The target is DUF465 domain-containing protein from Rickettsiales, and the binder is an antibody Fv made of a VH and a VL chain, each numbered sequentially from its first residue.

Target sequence: MSMSYIPPKDMHLDELKQEHSDLNELIDDSEKNKNLSEFTIQKLKKRKLFLKDKISNLSTKLYPDIIA

Starting binder, the first reference: VH: EVQLVQSGAEVKKPGESLRISCKGSGYNFTVYPLSWVRQMPGKGLEWMGRIYPRYSITNYSPSFQGHVTLSADKSISTAYLQWSSLKASDTAIYYCARLINNPHPIMGSWGQGTLVTVSS VL: DIQMTQSPSSLSASVGDRVTITCRASQSISDYLNWYQQKPGKAPKLLIYAASNLASGVPSRFSGRLSGTDFTLTISSLQPEDFATYYCQQSKSKPFTFGQGTKVEIK

Predicted structure:
Amino acid sequence: MSMSYIPPKDMHLDELKQEHSDLNELIDDSEKNKNLSEFTIQKLKKRKLFLKDKISNLSTKLYPDIIA
Amino acid sequence: EVQLVQSGAEVKKPGESLRISCKGSGYNFTVYPLSWVRQMPGKGLEWMGRIYPRYSITNYSPSFQGHVTLSADKSISTAYLQWSSLKASDTAIYYCARLINNPHPIMGSWGQGTLVTVSS
Amino acid sequence: DIQMTQSPSSLSASVGDRVTITCRASQSISDYLNWYQQKPGKAPKLLIYAASNLASGVPSRFSGRLSGTDFTLTISSLQPEDFATYYCQQSKSKPFTFGQGTKVEIK
């Protein structure tokens, strides 16, 4: 039995989840402290939505597709 | 394996500028924030601040706000700690550390430290 | 800012002793408390995260507990390699402050 059938998907998914969590904190801080431009905040929010979608897609696909 | 390799020891005079570096490997450098920690001779650890390399967004401890600058160059997976004008009280060992589990981070991976000596 | 008050500042102990180090937070930090070990001339090393979880490779003689804002690190049977300085750090909110450290020395 090869370790490849338990793939490193948790590393990639973990990285996306970490960045999504980081963006939540950065956006929350910027709204409290007013330390980032509105343009920057919108870029962070856009990136956050992208990560949310990617996390959702990877969570539904990874186990069976990687092992096959 | 996650590795953080810091630049070598520095001997400087008060008023001089300095930039020290921390190069990350074995992980996606842009995904994880990185912190700097100061340890003055014979003293404890002090959290200085952190940087998110992808966004170049920094958070400073109030004690270091305005005294140091954190930056990163994503293209070479390197973070920097910089002073425009060193003081003798900046004599210390400086560590970089990778943060995971934000917003309640854990410093699981540390650089080897950079000794900065500032003497008149 | 959340202050972490660590005690004692130093202690002397013999191999085999049970050693307890305490950190007190100035306000509630839930279980967002990490412990680090630092040997002379070396970078700190993570021992415990989230108050009570052992980091990978850390011997089971190390344990962490919390009660309210009081956190303890216990070494059940001190070994020669455990003589070091220990730091707590709160990770509840920025700035992520450390305790002042506890030096564990040979008696």

Every structure and every outcome described here is computed, not measured, so all statements about binding are predictions.

The first design makes three swaps in VH: Y32Q in CDR-H1, and Y55H and I57F in CDR-H2. It is predicted to bind more weakly than the starting binder, which stays the reference. There, Y32 lies against target E15 and Q18, Y55 hydrogen-bonds to E19 and rests on L23, L26 and L44, and I57 fills in against L26, L36 and L44. The model places none of the three new side chains reliably, so their contacts cannot be compared. One possible factor is that Q32 and H55 are more polar than the tyrosines they replace.

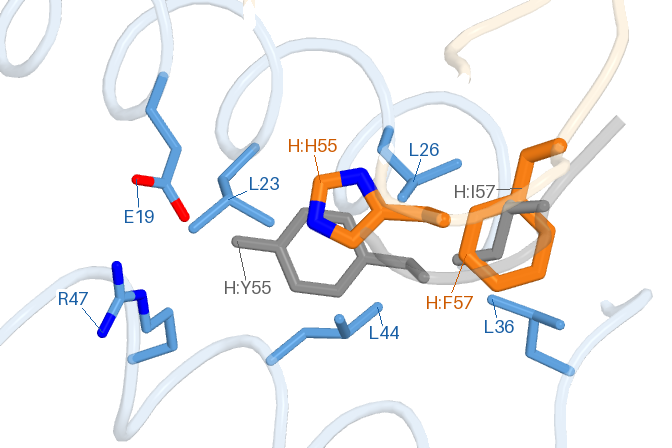
VH Y55H and I57F, with the old side chains in gray, the new ones in orange and target residues E19, L23, L26, L36, L44 and R47 in blue. The close-ups each come from a single predicted structure, whose polar contacts are dashed; the text follows the consensus of the predictions, so the two can differ.

The next design combines VH Y52F (CDR-H2), VH N102I (CDR-H3) and VL K94R (CDR-L3). It is predicted to bind much more tightly, and becomes the reference. F52 keeps Y52's contacts with D22 and L26 but gives up a hydrogen bond to E25. N102 had hydrogen-bonded to D22 and E25; I102 instead sits against K17 and Q18. At VL 94, a salt bridge to both E25 and D29 becomes one to D29 alone. The whole binder also shifts on the target, and new backbone hydrogen bonds form from VH L99 to Q18 and from VH N101 to S21. The shift may matter more than any single contact, and the three swaps cannot be credited separately.

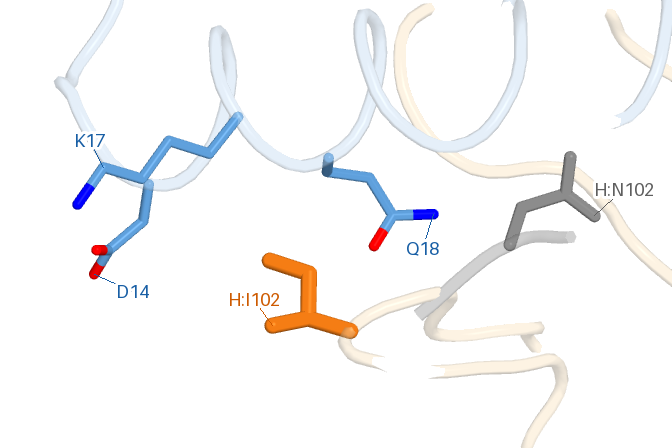
VH N102I, with the old binder laid onto the new pose, near target D14, K17 and Q18.

A single swap follows in CDR-L3, VL F96W. Predicted binding is about the same, and the reference stays. F96 only grazes E25, and W96 makes no lasting contact with the target, although the neighboring VL R94 gains a salt bridge to E25. Exchanging one large aromatic for another at the rim of the interface probably changes little.

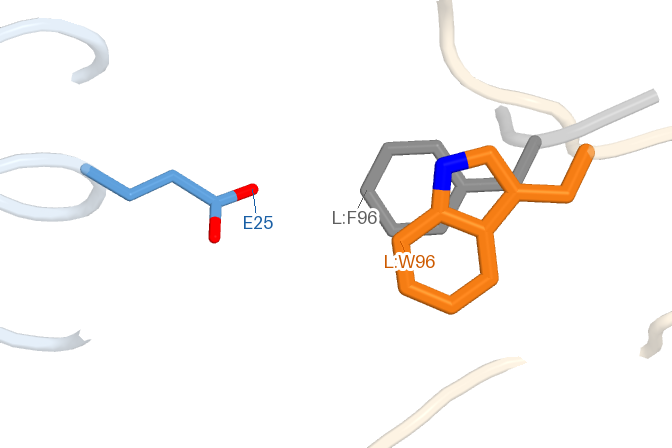
VL F96W, near target E25.

Three VH swaps come together in the next design: Y32D, F52Y and I102F. It is predicted to bind far more weakly, so the reference is kept. In the reference, Y32 covers E15 and Q18, F52 lies on D22 and L26, and I102 touches K17 and Q18. None of the replacements is placed with confidence. An acid at VH 32 would probably be unwelcome so close to target E15, since like charges repel, but the trial cannot separate that effect from the other two swaps.

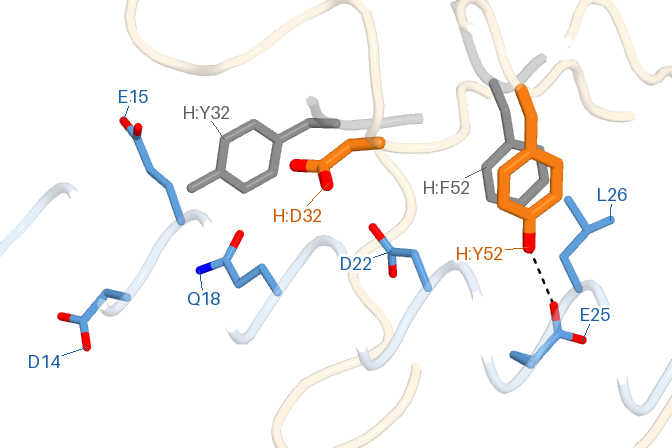
VH Y32D and F52Y, near target D14, E15, Q18, D22, E25 and L26.

CDR-H1 now takes two swaps, VH N28R and VH Y32W. This design too is predicted to bind far more weakly, and the reference is unchanged. R28 adds a salt bridge to E15, which N28 merely touched, while W32 holds on to Q18 but loses E15. Elsewhere, L99 loses its backbone hydrogen bond to Q18 and I102 its contact with K17. A plausible reading is that the bulkier side chains disturb the neighboring loops, at a cost the new salt bridge does not repay.

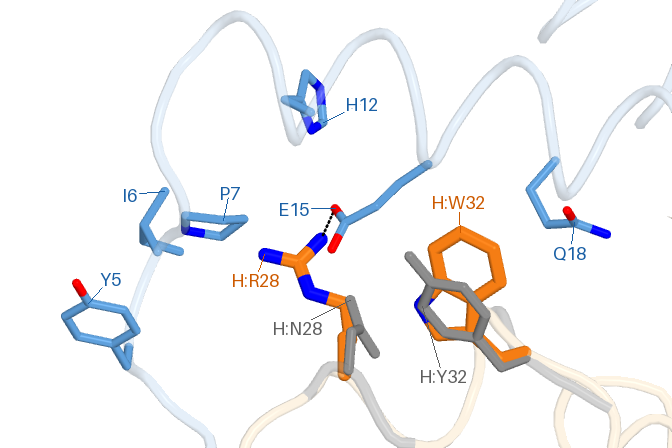
VH N28R and Y32W, with the old binder laid onto the new pose, near target Y5, I6, P7, H12, E15 and Q18.

Deep in CDR-H3, VH I106F is tried alone. It is predicted to improve binding, and F106 is carried forward in the new reference. Neither I106 nor F106 makes a lasting contact with the target, so the contacts do not explain the gain. Any benefit would have to be indirect, perhaps through the way the larger aromatic side chain supports the binder itself.

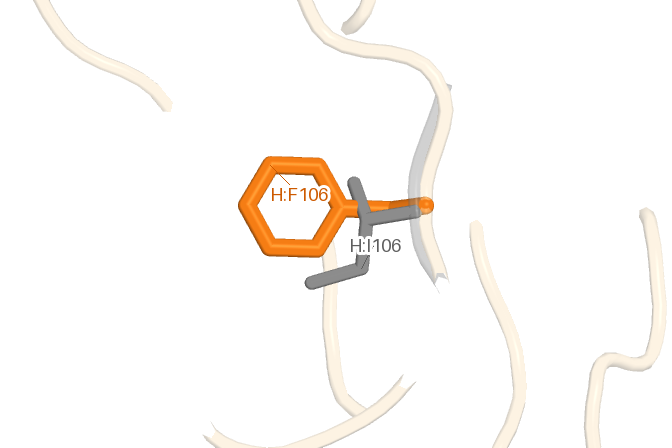
VH I106F, with no target residue close enough to be drawn.

VH Y55F removes a single hydroxyl group from CDR-H2. Predicted binding is essentially unchanged, and Y55 stays in the reference. Y55 hydrogen-bonds to E19 and lies against E19, L23, L44 and R47. F55 loses that hydrogen bond along with its contacts to E19 and L23, keeps L44 and R47, and adds K43. The aromatic ring seems to matter more here than the hydroxyl.

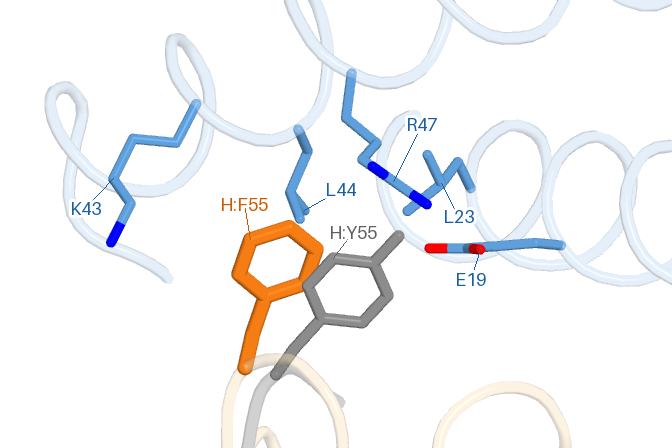
VH Y55F, near target E19, L23, K43, L44 and R47.

Three swaps are then spread over both chains: VH V31R, VH P105N and VL R94Y. The design is predicted to bind far more weakly, and the reference stands. R31 gains a salt bridge to D22 but no longer touches E15. N105, like P105, makes only marginal contact. Y94 gives up the salt bridge to D29 and rests on N35 instead. The binder shifts, and VH R50 loses its salt bridge to E25. Losing positive charge opposite the target's acids is a likely contributor, though the swaps cannot be told apart.

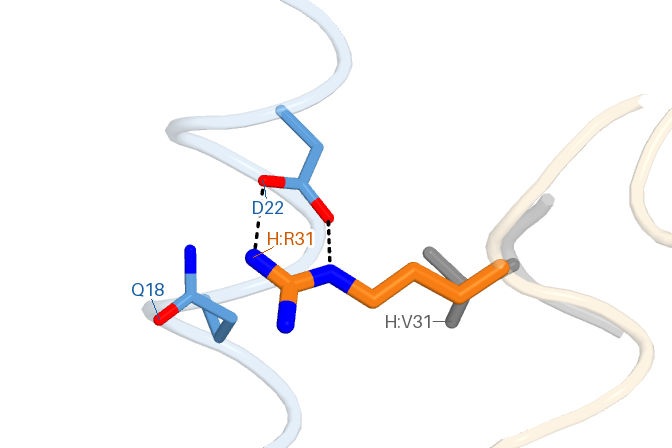
VH V31R, with the old binder laid onto the new pose, near target Q18 and D22.

VH Y55F returns, this time paired with VH P105K in CDR-H3. Predicted binding is again about the same, and the reference does not change. F55 makes the same exchange of contacts as before. K105 forms a salt bridge to E25, which P105 only brushed, but N101 loses its hydrogen bond to E25 and its contacts with S21. The added charge pair may simply be offset by those losses.

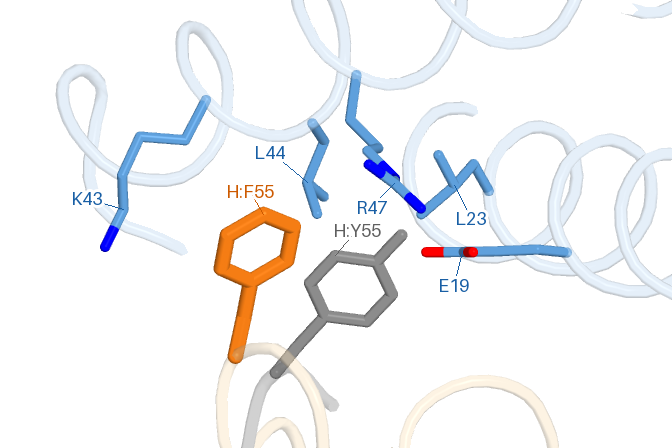
VH Y55F in the design that also carries P105K, near target E19, L23, K43, L44 and R47.

VH I102V trims one carbon from the tip of CDR-H3. It leaves predicted binding about level, so I102 remains. I102 touches K17 and Q18, while V102 touches only K17. Both are small, greasy side chains, which probably explains why so little changes.

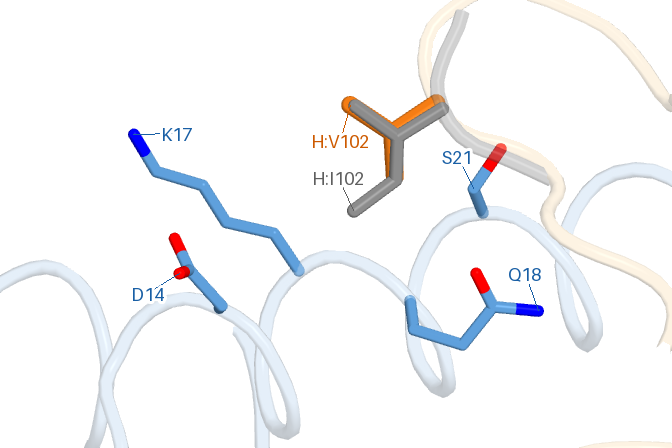
VH I102V, near target D14, K17, Q18 and S21.

The same trim is made two residues earlier, VH I100V. Predicted binding again hardly moves, and the reference keeps I100. Either side chain only skims Q18, so there is little contact here to lose.

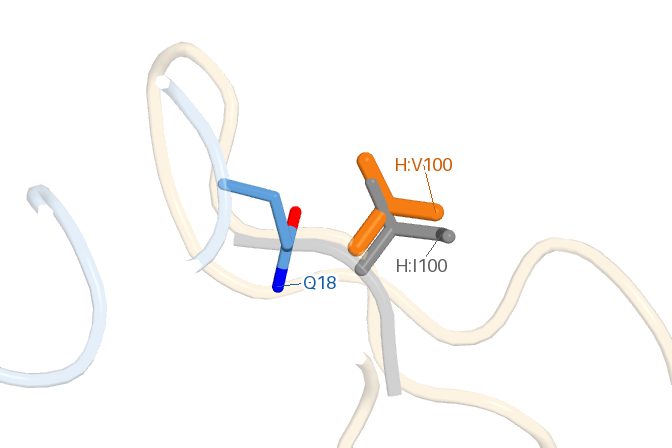
VH I100V, near target Q18.

The next design pairs VH N59L, in CDR-H2, with VH I102F. It is predicted to bind more tightly and becomes the reference. N59 had only slight contact with L26, D29 and N35, whereas L59 settles firmly against E25, L26 and D29. F102 keeps I102's contact with K17 but not the one with Q18, and F52 now also reaches E25. Leucine's greasy side chain is a reasonable match for L26, but the pair was tested together, so the gain cannot be assigned to either swap.

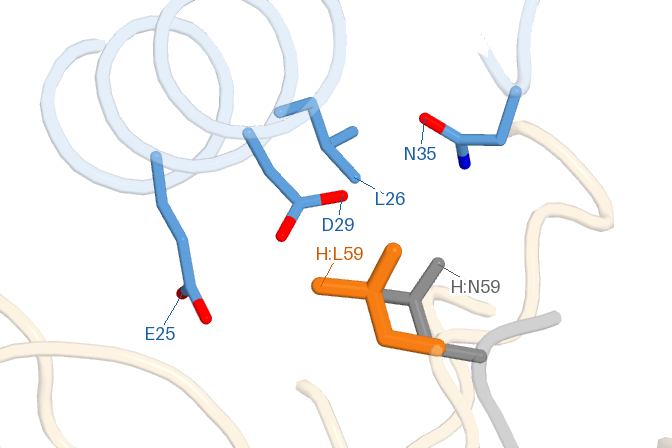
VH N59L, near target E25, L26, D29 and N35.

Two subtle changes follow, VH I57L and VH N101D. Together they are predicted to impair binding, and the reference is retained. L57 still covers L26 and L36 but loses L44. D101 keeps its backbone hydrogen bond to Q18 and its contact with S21, yet loses the hydrogen bonds N101 made to D22 and E25. Repulsion between the new acid and those two is a likely part of the cost.

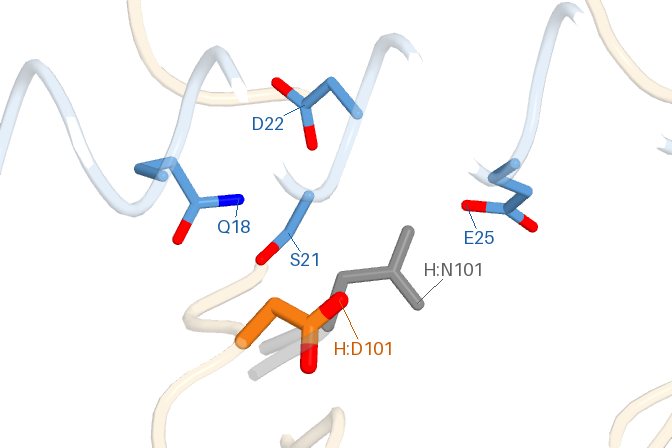
VH N101D, near target Q18, S21, D22 and E25.

Three CDR-H2 positions change at once: VH R50P, Y55M and I57V. The design is predicted to bind far more weakly, and is not carried forward. P50 cannot replace R50's salt bridge to E25 and touches nothing on the target. M55 stays on L23 and L44 but loses E19, including the hydrogen bond, and V57 keeps only L26 of the three leucines I57 covered. The shared loss of charge pairing and greasy contact fits the result, without ranking the swaps.

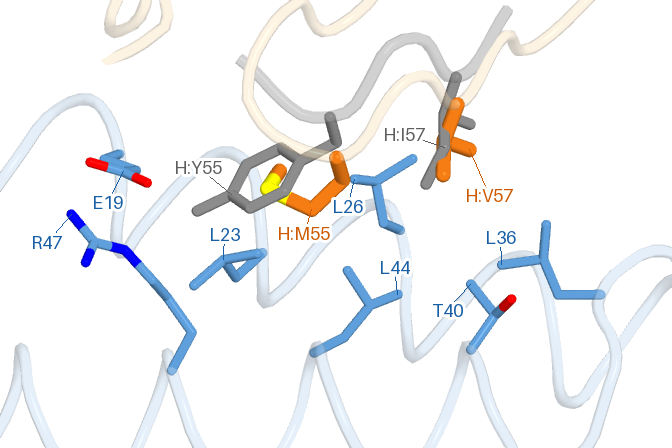
VH Y55M and I57V, near target E19, L23, L26, L36, T40, L44 and R47.

VH R50Q and VH I57R are tried together. Predicted binding is again far weaker, and the reference holds. Q50 still reaches E25, but through a hydrogen bond instead of a salt bridge. R57 stays against L26 and L36 and loses L44. A charged side chain is probably a poor match for this leucine-lined patch, though the loss of charge at VH 50 may contribute as well.

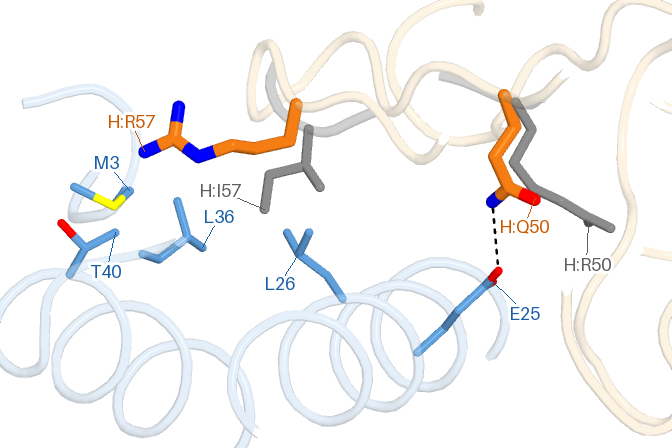
VH I57R and R50Q, with the old binder laid onto the new pose, near target M3, E25, L26, L36 and T40.

VH L99S is a lone swap in CDR-H3. It is predicted to impair binding, so L99 stays. The backbone of L99 hydrogen-bonds to Q18; with S99, only a marginal contact with Q18 remains. F52 also loses E25, and I57 loses L44. Serine's small, polar side chain may hold the loop less firmly than leucine does.

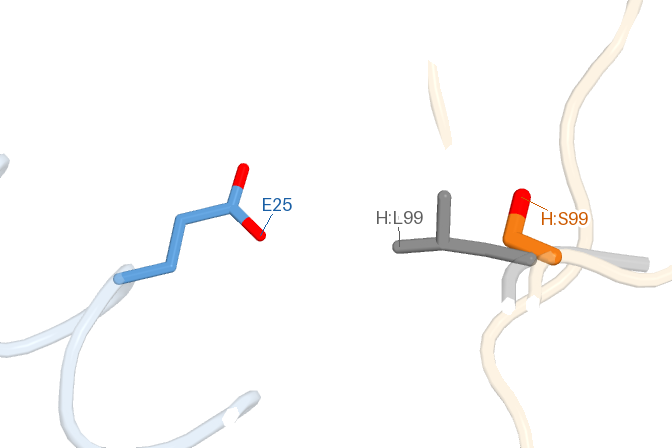
VH L99S, near target E25.

One more design joins VH Y55L to VL R94D. It is predicted to bind much more weakly, and the reference is kept. L55 stays on L23 and L44 and adds R47, but loses the hydrogen bond and contact with E19. D94 replaces a salt bridge to D29 with a negative charge close to both E25 and D29. That repulsion is a likely cause, although Y55L may share the blame.

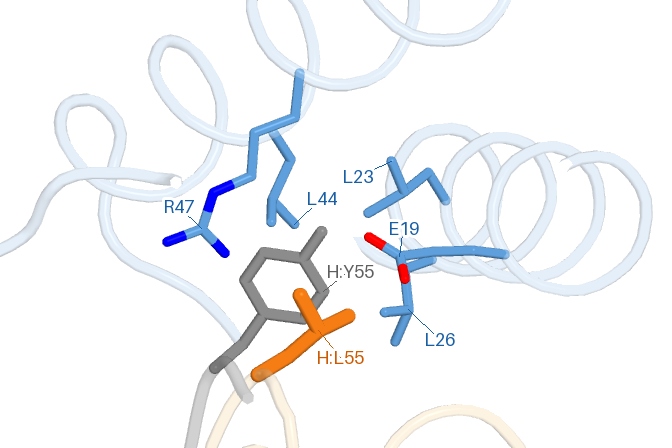
VH Y55L, near target E19, L23, L26, L44 and R47.

The best design overall is therefore the one that brought in N59L and I102F. It differs from the starting binder by VH Y52F, N59L, N102F and I106F and VL K94R, and is predicted to bind far more tightly than that binder.

Final binder: VH: EVQLVQSGAEVKKPGESLRISCKGSGYNFTVYPLSWVRQMPGKGLEWMGRIFPRYSITLYSPSFQGHVTLSADKSISTAYLQWSSLKASDTAIYYCARLINFPHPFMGSWGQGTLVTVSS VL: DIQMTQSPSSLSASVGDRVTITCRASQSISDYLNWYQQKPGKAPKLLIYAASNLASGVPSRFSGRLSGTDFTLTISSLQPEDFATYYCQQSKSRPFTFGQGTKVEIK

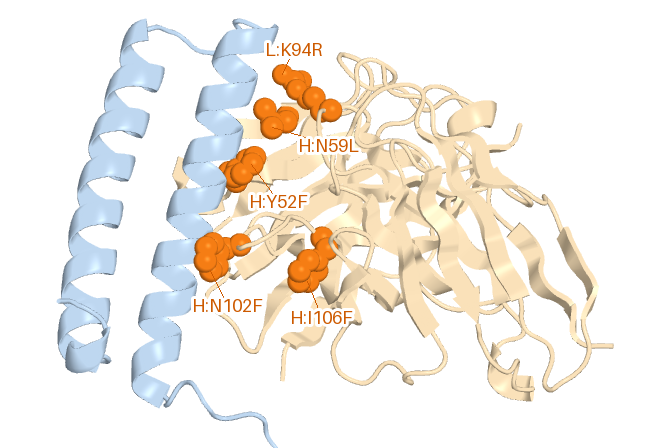
The whole final complex, with the target in pale blue, the binder in pale orange and the side chains that differ from the start as orange spheres.

This target offers a helical face where acids (E15, E19, D22, E25, D29) sit beside leucines (L23, L26, L36, L44), and the predictions favor a binder that answers both. Positive charge suits the acids: VH R50 pairs with E25, VH R54 with E19 and VL R94 with D29. R54 was never varied, but every design that removed the charge at VH 50 or VL 94 was predicted to be far weaker, always alongside other swaps. Acids are best avoided at VH 32, VH 101 and VL 94, with the same caution. Extra positive charge is no sure gain, as VH N28R, V31R and P105K show.

The leucines call for greasy side chains. VH 57 favors isoleucine: F, L, V and R all appeared in weaker designs, though never alone. VH 55 favors an aromatic ring, with Y and F about equal, while H, M and L appeared only in weaker combinations. Y32 is the safest choice at its position, F52 and L59 belong to the best design, and L99 is supported by a direct test. VH N101 is worth keeping for its hydrogen bonds. VH 102 accepts I or V equally, and F in the company of L59. Finally, VH F106 is a reminder that a residue can improve predicted binding without touching the target.